# Recognizing an actinomycete colicin immunity domain

How does a small helical protein grip a surface that is both oily and charged? On this colicin immunity domain-containing protein from Actinomycetes, the site mixes phenylalanines and leucines with many acidic side chains and a few basic ones. A partner must cover the nonpolar groups while compensating any polar ones it takes away from water.

Target sequence: MAGQLDSYVIVARALVESRMSAQEFETVFLSIFRGEGDMFSDAETRALHSLFLDVDSYCSNPDLRDTGDLDDDGLIESARKFLDAVHS

Starting minibinder, 93 residues: SIERNARRFLELIERTKDPRLKKLLRELYEALIEMLVARPRTDEEKFRLLREAFEIQFEVIDMIEDSRDKKIVKRFFRAVIEEFLARNFPASR

Co-folded model of the target and the binder:
Amino acid sequence: MAGQLDSYVIVARALVESRMSAQEFETVFLSIFRGEGDMFSDAETRALHSLFLDVDSYCSNPDLRDTGDLDDDGLIESARKFLDAVHS
Amino acid sequence: SIERNARRFLELIERTKDPRLKKLLRELYEALIEMLVARPRTDEEKFRLLREAFEIQFEVIDMIEDSRDKKIVKRFFRAVIEEFLARNFPASR
């Protein structure tokens, strides 16, 4: 069943293609991910959870952002890496 | 490093006063340590360890109000999950 991963791909593509803001992506991605119960391949699992860890480190407010936090561009780059990893 | 992040996490557990949160933090710590030492042999074992850690993490993060305390939890969690993924979910092309 590919539908669950397809949701993450659709949302990540929207972010990378500037159809969704990083803040909107954070909200939507976490909503889908927190409800996730399916098993994926090893590569898909690694890619999805790596993206989650970056979303979890995202901070939209530069006044609150620490050295280890991602800004909008960092989150976009993470989503691009996710799309590249699951495309294969 | 995992060791430094673990020390900060243990210090957070020690100073946490809410007994429900303190118990969950201990459970999260134990789940994360299990992930570091385990050698899971089946996909079901790998996913069980991962799912258990995430379920406790979400509950812990939902209970913590202080953003600095959240970061202590998230940093140790990230370090352990990254190691677990590298070891047990190899990347493909």
């Amino acid at each position: 069943m590919a539908g669950q991963l397809d949701s993450y791909v659709i949302v990540a593509r929207a972010l990378v293609e500037s159809r969704m803001s990083a803040q909107e992506f954070e909200t939507v991605f976490l909503s889908i991910f927190r409800g996730e119960g399916d098993m994926f391949s090893d590569a898909e699992t690694r890619a999805l959870h790596s993206l989650f860890l970056d979303v979890d480190s995202y901070c939209s407010n530069p006044d609150l952002r620490d050295t280890g936090d991602l800004d909008d561009d960092g989150l976009i780059e993470s989503a691009r890496k996710f799309l590249d990893a699951v495309h294969s | 490093s995992i060791e430094r992040n673990a020390r900060r996490f243990l210090e957070l557990i020690e100073r946490t006063k809410d007994p429900r949160l303190k118990k969950l933090l201990r459970e999260l710590y134990e789940a994360l340590i299990e992930m570091l030492v385990a050698r899971p042999r089946t996909d079901e074992e790998k996913f069980r360890l991962l799912r258990e850690a995430f379920e406790i993490q979400f509950e812990v993060i939902d209970m913590i109000e202080d953003s600095r305390d959240k970061k202590i939890v998230k940093r140790f969690f990230r370090a352990v999950i990254e190691e677990f993924l590298a070891r047990n979910f190899p990347a493909s092309r």

The binder meets the target through helices 3 and 4 and the loop after them. Each round makes replacements in the running best, initially this starting design, and is judged against it. All structures and binding effects are computed predictions, with no experimental measurement behind them.

## Round 1

The replacements are p.Asp43His and p.Ser67His. Binder Asp43 lies near the like-charged target Asp42, while Ser67 has no steady contact.

The pair is predicted to be beneficial and enters the running best. His43 packs against target Met39 and hydrogen-bonds to Asp42 and the Phe40 backbone, and His67 meets target Leu64. Both relief of repulsion and added packing may contribute.

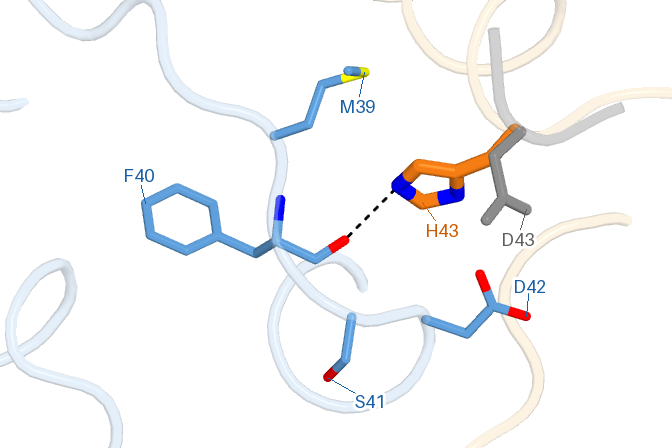
p.Asp43His beside target Met39, Phe40 and Asp42, with the old side chain gray, the new one orange and target residues blue. The close-ups each come from a single predicted structure, whose polar contacts are dashed; a bond that most other predictions lack is treated as absent in the text.

## Round 2

Next come p.Gln57His and p.Leu85Ile. Gln57, in helix 3, grazes target Asp56, and Leu85, in helix 4, rests on target Arg46 and His49.

The modelled interaction gets stronger, and both are carried forward. His57 hydrogen-bonds to target Asp56, while Ile85 keeps leucine's partners. The new bond may help, although binder Lys46 and Lys74 lose their salt bridges.

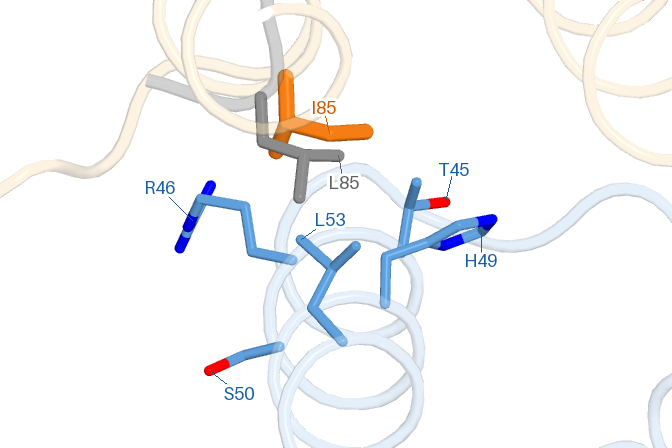
p.Leu85Ile near target Arg46 and His49.

## Round 3

This round combines p.Asp62Glu and p.Arg78Gly. Asp62 pairs with target Arg34. From helix 4, Arg78 packs against target Leu53, hydrogen-bonds to its backbone and to Ser57, and forms a salt bridge with Asp54.

The variant ranks far worse and is dropped. Glu62 loses the ion pair despite keeping its charge, and Gly78 only brushes target Leu53. Either loss could be responsible.

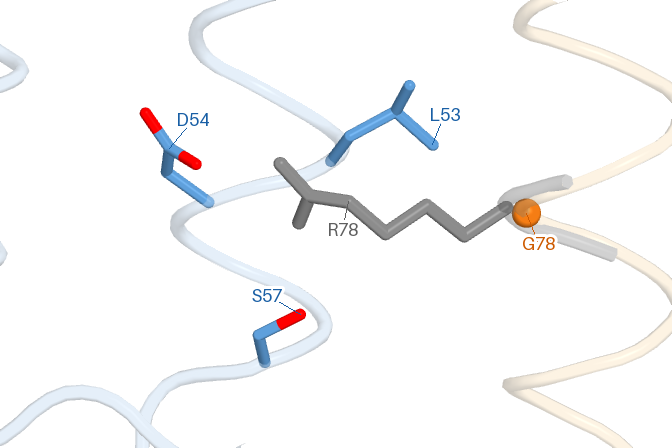
p.Arg78Gly opposite target Leu53, Asp54 and Ser57.

## Round 4

Here p.Arg78Lys accompanies p.Phe89Val. Arg78 holds its polar network, while Phe89, in the loop, covers target Asp42 and Thr45 and makes a backbone hydrogen bond to Arg46.

The predicted effect is strongly deleterious. Val89 retains those partners, but Lys78 keeps only the packing on target Leu53. A single ammonium group probably cannot reproduce the several bonds of arginine's guanidinium, though valine may share the cost.

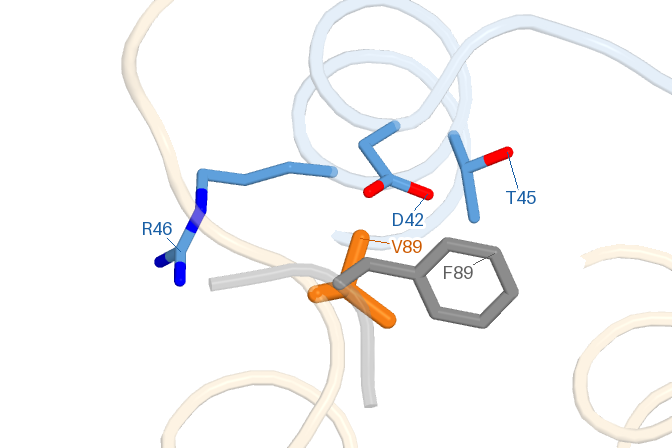
p.Phe89Val beside target Asp42, Thr45 and Arg46.

## Round 5

Now p.Phe89Val is paired with p.Ser92Asn. Phe89 lies over target Asp42 and Thr45, and Ser92 skims target Arg46.

This design ranks worse. Asn92 finds no steady partner. Val89 still reaches the target but presumably covers less of it than a ring does, and binder Phe47 slips off target Phe40 and Thr45.

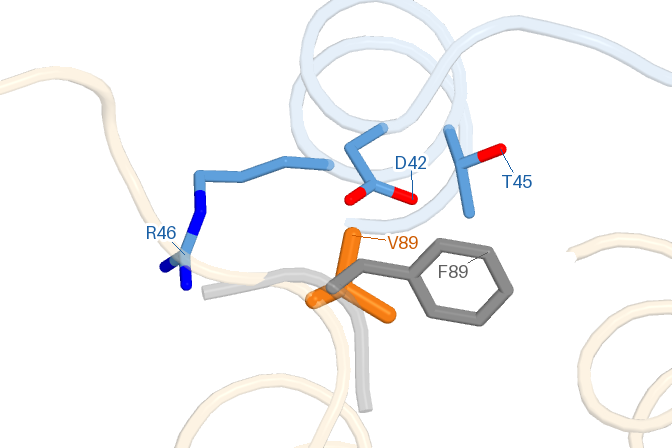
p.Phe89Val with target Asp42, Thr45 and Arg46.

## Round 6

The replacements are p.His43Trp and p.Arg78Ser. In the running best, His43 only lightly touches target Met39, Phe40 and Asp42, while Arg78 engages target Leu53, Asp54 and Ser57.

The ranking is far worse, and the complex cannot be placed with confidence. Serine is too short to span arginine's partners and tryptophan might crowd its neighbors, but no reliable contacts support either explanation.

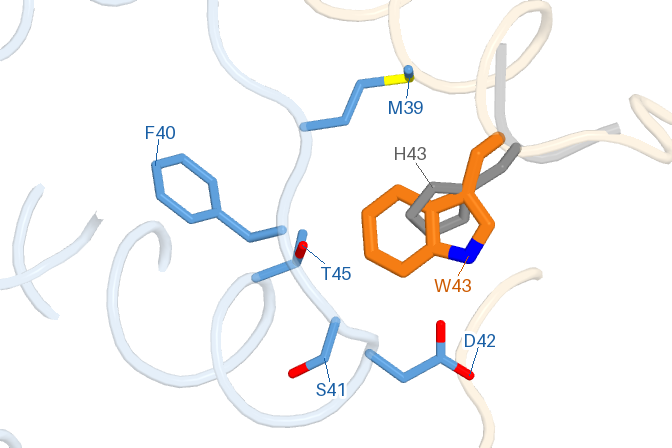
p.His43Trp, laid onto the earlier design's pose, near target Met39, Phe40 and Asp42.

## Round 7

This round restores leucine with p.Ile85Leu and adds p.Phe89Val. Ile85 contacts target Arg46 and His49, next to Phe89 on target Asp42 and Thr45.

The modelled interaction gets weaker. Leu85 keeps its partners and adds a backbone hydrogen bond to target Arg46, and Val89 stays in contact. Valine has now accompanied three losses with different companions, which points to the missing ring without isolating it.

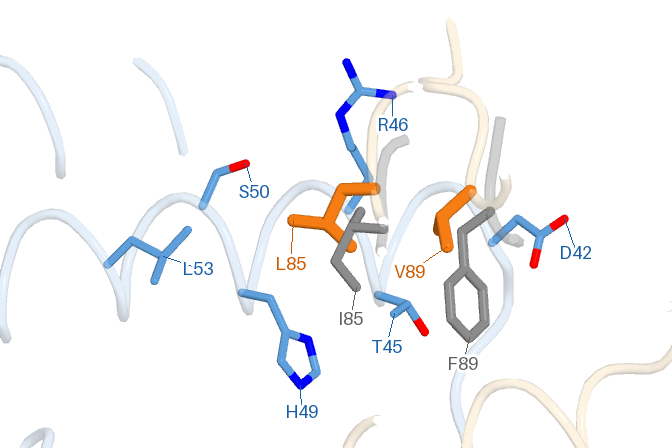
p.Phe89Val and p.Ile85Leu along target Asp42, Thr45, Arg46 and His49.

## Round 8

Next are p.Glu44Gln and p.Arg75His. Glu44 leans on target Met39, and Arg75, in helix 4, forms a salt bridge with target Asp66.

Together they are predicted to be deleterious. Gln44 preserves its packing, but His75 has no lasting contact. Shorter and mostly uncharged, histidine seems a poor partner for this acidic loop.

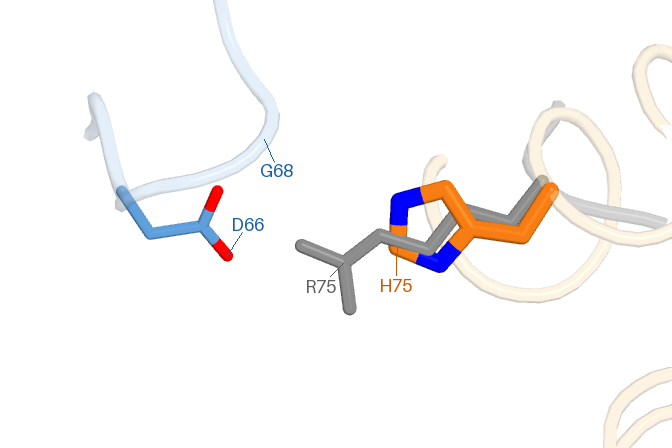
p.Arg75His facing target Asp66 and Gly68.

## Round 9

Here p.Lys71Leu joins p.Phe89Arg. Lys71 forms salt bridges with target Asp66 and Asp69 and hydrogen-bonds to the Leu64 backbone. Phe89 covers target Asp42 and Thr45.

The modelled interaction gets much weaker. Leu71 merely packs against target Asp66, and Arg89 touches only target Arg46, a like charge. The charge seems to be removed where it is useful and added where it is not.

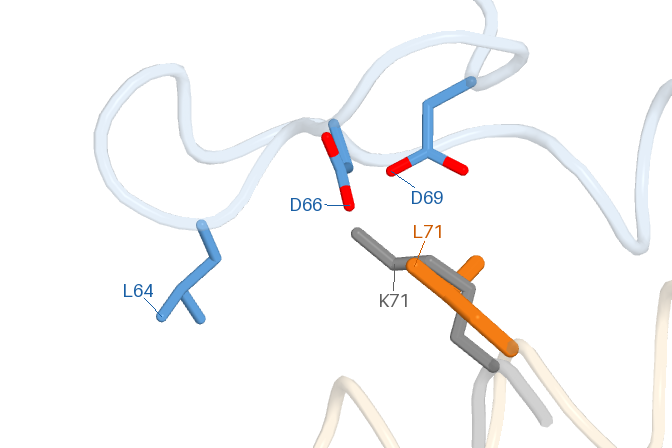
p.Lys71Leu beside target Leu64, Asp66 and Asp69.

## Round 10

The pair is p.Lys74Gly and p.Arg78Gln. Lys74 lies against target Asp56 and hydrogen-bonds to its backbone, one turn from Arg78 and its bonds to target Leu53, Asp54 and Ser57.

The variant ranks far worse, with no trustworthy binding geometry. Removing two positive charges opposite an acidic patch is a plausible cause, and glycine may also loosen helix 4.

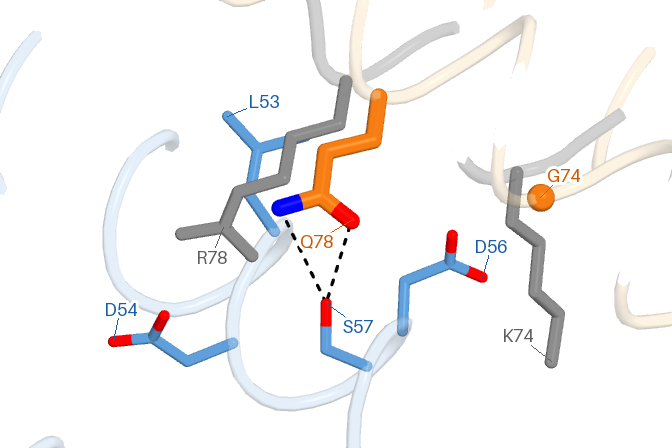
p.Arg78Gln and p.Lys74Gly opposite target Leu53, Asp54, Asp56 and Ser57.

## Round 11

Both p.Phe89His and p.Pro90Trp alter the loop. Phe89 packs against target Asp42 and Thr45, and both old residues make backbone hydrogen bonds to target Arg46.

A large deleterious effect is predicted. His89 hardly reaches the target, and Trp90 makes its backbone bond to target Asp42 instead. A more polar ring and the loss of proline's rigidity may unsettle the loop.

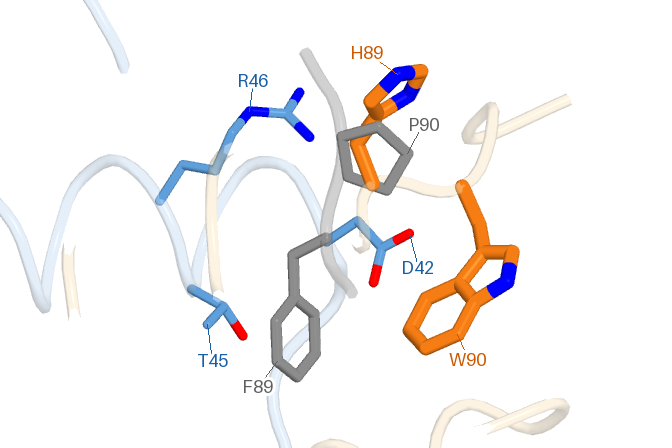
p.Phe89His and p.Pro90Trp near target Asp42, Thr45 and Arg46.

## Round 12

In helix 3, p.Phe47Val accompanies p.Arg51Asp. Phe47 contacts target Met39, Phe40 and Thr45, while Arg51 packs against target Gly37 and hydrogen-bonds to its backbone.

The result ranks worse. Val47 just grazes target Met39, and Asp51 disengages. Valine is probably too small to fill the ring's place, though the two effects are not separated.

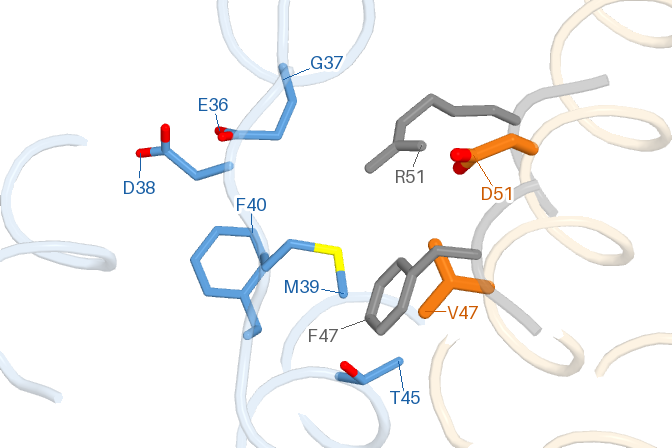
p.Phe47Val and p.Arg51Asp near target Gly37, Met39, Phe40 and Thr45.

## Round 13

This round combines p.Lys71Leu with p.Phe77Met. Lys71 pairs with target Asp66 and Asp69, and Phe77 sits on target Phe52 and Leu53.

The modelled interaction weakens. Leu71 again loses both salt bridges, and Met77 makes no steady contact. Hydrophobicity alone may not substitute for the shape of a ring.

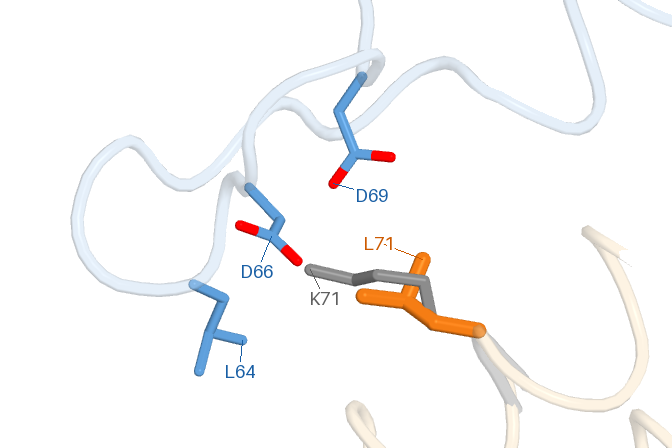
p.Lys71Leu against target Leu64, Asp66 and Asp69.

## Round 14

The replacements are p.Leu50His and p.Glu82Ile. Leu50, in helix 3, packs against target His49, while Glu82 scarcely touches target Leu53.

This design ranks far worse. Ile82 remains peripheral, and His50 gains a hydrogen bond to target His49. However, binder Phe47 and Arg51 lose contacts, suggesting that the polar ring disturbs the neighboring fit.

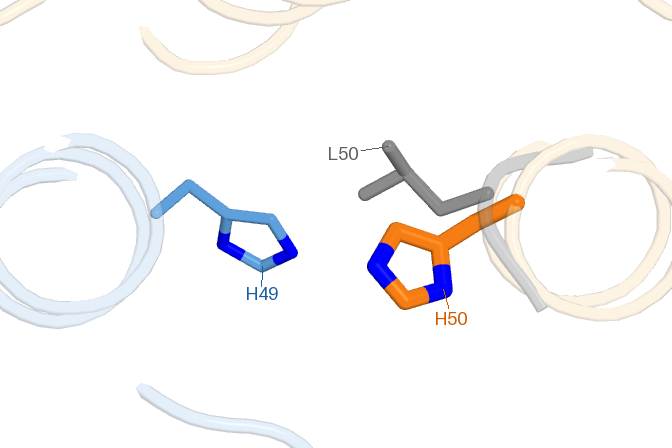
p.Leu50His next to target His49.

## Round 15

Now p.Arg51Asp is combined with p.Arg78Lys. Arg51 bonds to the backbone of target Gly37, and Arg78 to target Leu53, Asp54 and Ser57.

The pair is predicted to be deleterious. Asp51 loses contact, and Lys78 once more retains only its packing. As in round 4, positive charge alone appears insufficient at position 78.

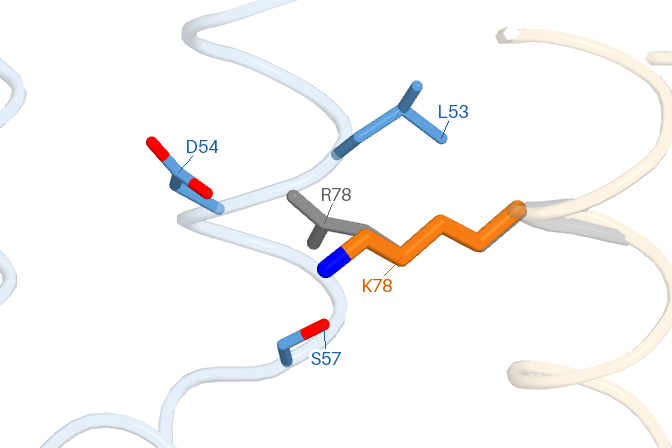
p.Arg78Lys opposite target Leu53, Asp54 and Ser57.

## Round 16

Next come p.Leu50Tyr and p.Lys71His. Leu50 rests on target His49, and Lys71 bridges target Asp66 and Asp69.

The modelled interaction becomes much weaker. Tyr50 reaches target Thr45 and hydrogen-bonds to His49, but His71 forms no salt bridge, and binder Arg75 loses its own to target Asp66. Lost ion pairs, a poorly fitting ring at 50, or both could explain the decline.

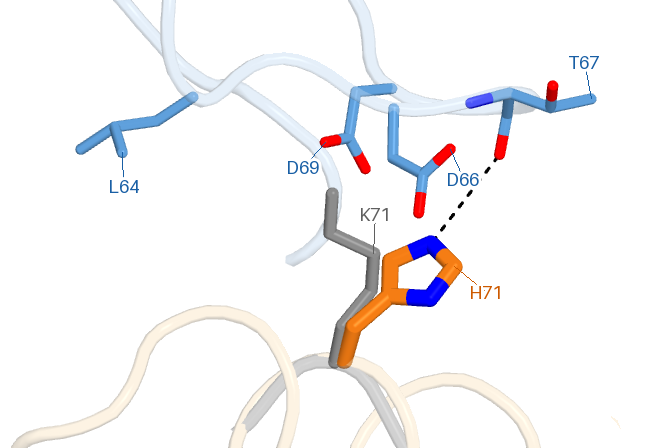
p.Lys71His beside target Leu64, Asp66 and Asp69.

## Round 17

This round pairs p.Arg51Asp with p.Phe54Asp. Arg51 contacts target Gly37, while Phe54, in helix 3, nestles among target Phe33, His49 and Phe52.

The predicted effect is roughly neutral, and the running best stands. Asp51 disengages, Asp54 hydrogen-bonds to target His49, and binder Lys46, His57 and Phe58 gain contacts. These gains may compensate, but the contacts do not fully explain why losing the aromatic packing is tolerated.

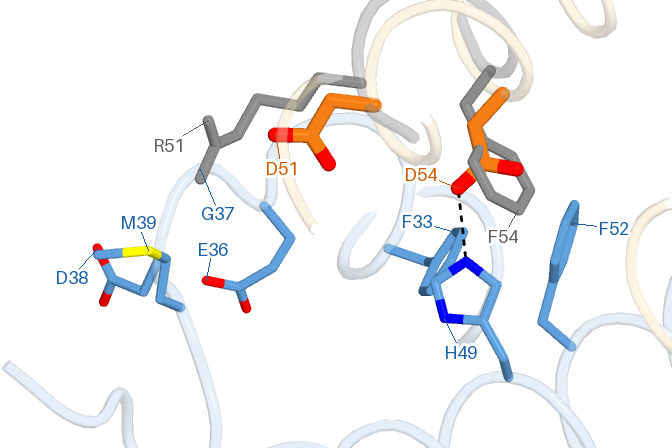
p.Phe54Asp and p.Arg51Asp near target Phe33, Gly37, His49 and Phe52.

## What this target asks of a binder

The overall best comes from round 2 and carries p.Asp43His, p.Gln57His, p.Ser67His and p.Leu85Ile. It ranks far better than the start, and its interface is predicted with confidence.

Final sequence: SIERNARRFLELIERTKDPRLKKLLRELYEALIEMLVARPRTHEEKFRLLREAFEIHFEVIDMIEDHRDKKIVKRFFRAVIEEFIARNFPASR

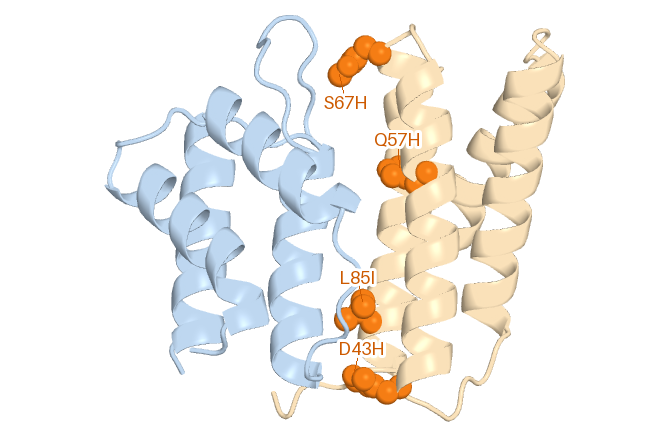
The final complex, target pale blue and binder pale orange, with side chains that differ from the start as orange spheres.

Because replacements come in pairs, preferences at single positions are inferences. The predictions most consistently favor arginine at binder position 78, where it can engage target Leu53, Asp54 and Ser57 at once. They also favor long, positive side chains at 71 and 75, facing the target loop that holds Asp66 and Asp69.

For packing, they favor phenylalanine at 47, 77 and 89, and leucine at 50 against target His49. Binder Phe58 and Ile81 add nonpolar contact but are untested, while Arg51 and Phe54 can be replaced together with little predicted change. Histidines at 43, 57 and 67 suit the modelled interface, as does aspartate at 62 opposite target Arg34.

The predictions argue against an acid beside target Asp42, shortening or neutralizing the basic side chains of helix 4, giving up the rings at 47, 77 and 89, and placing a polar ring at 50, even when it gains a hydrogen bond.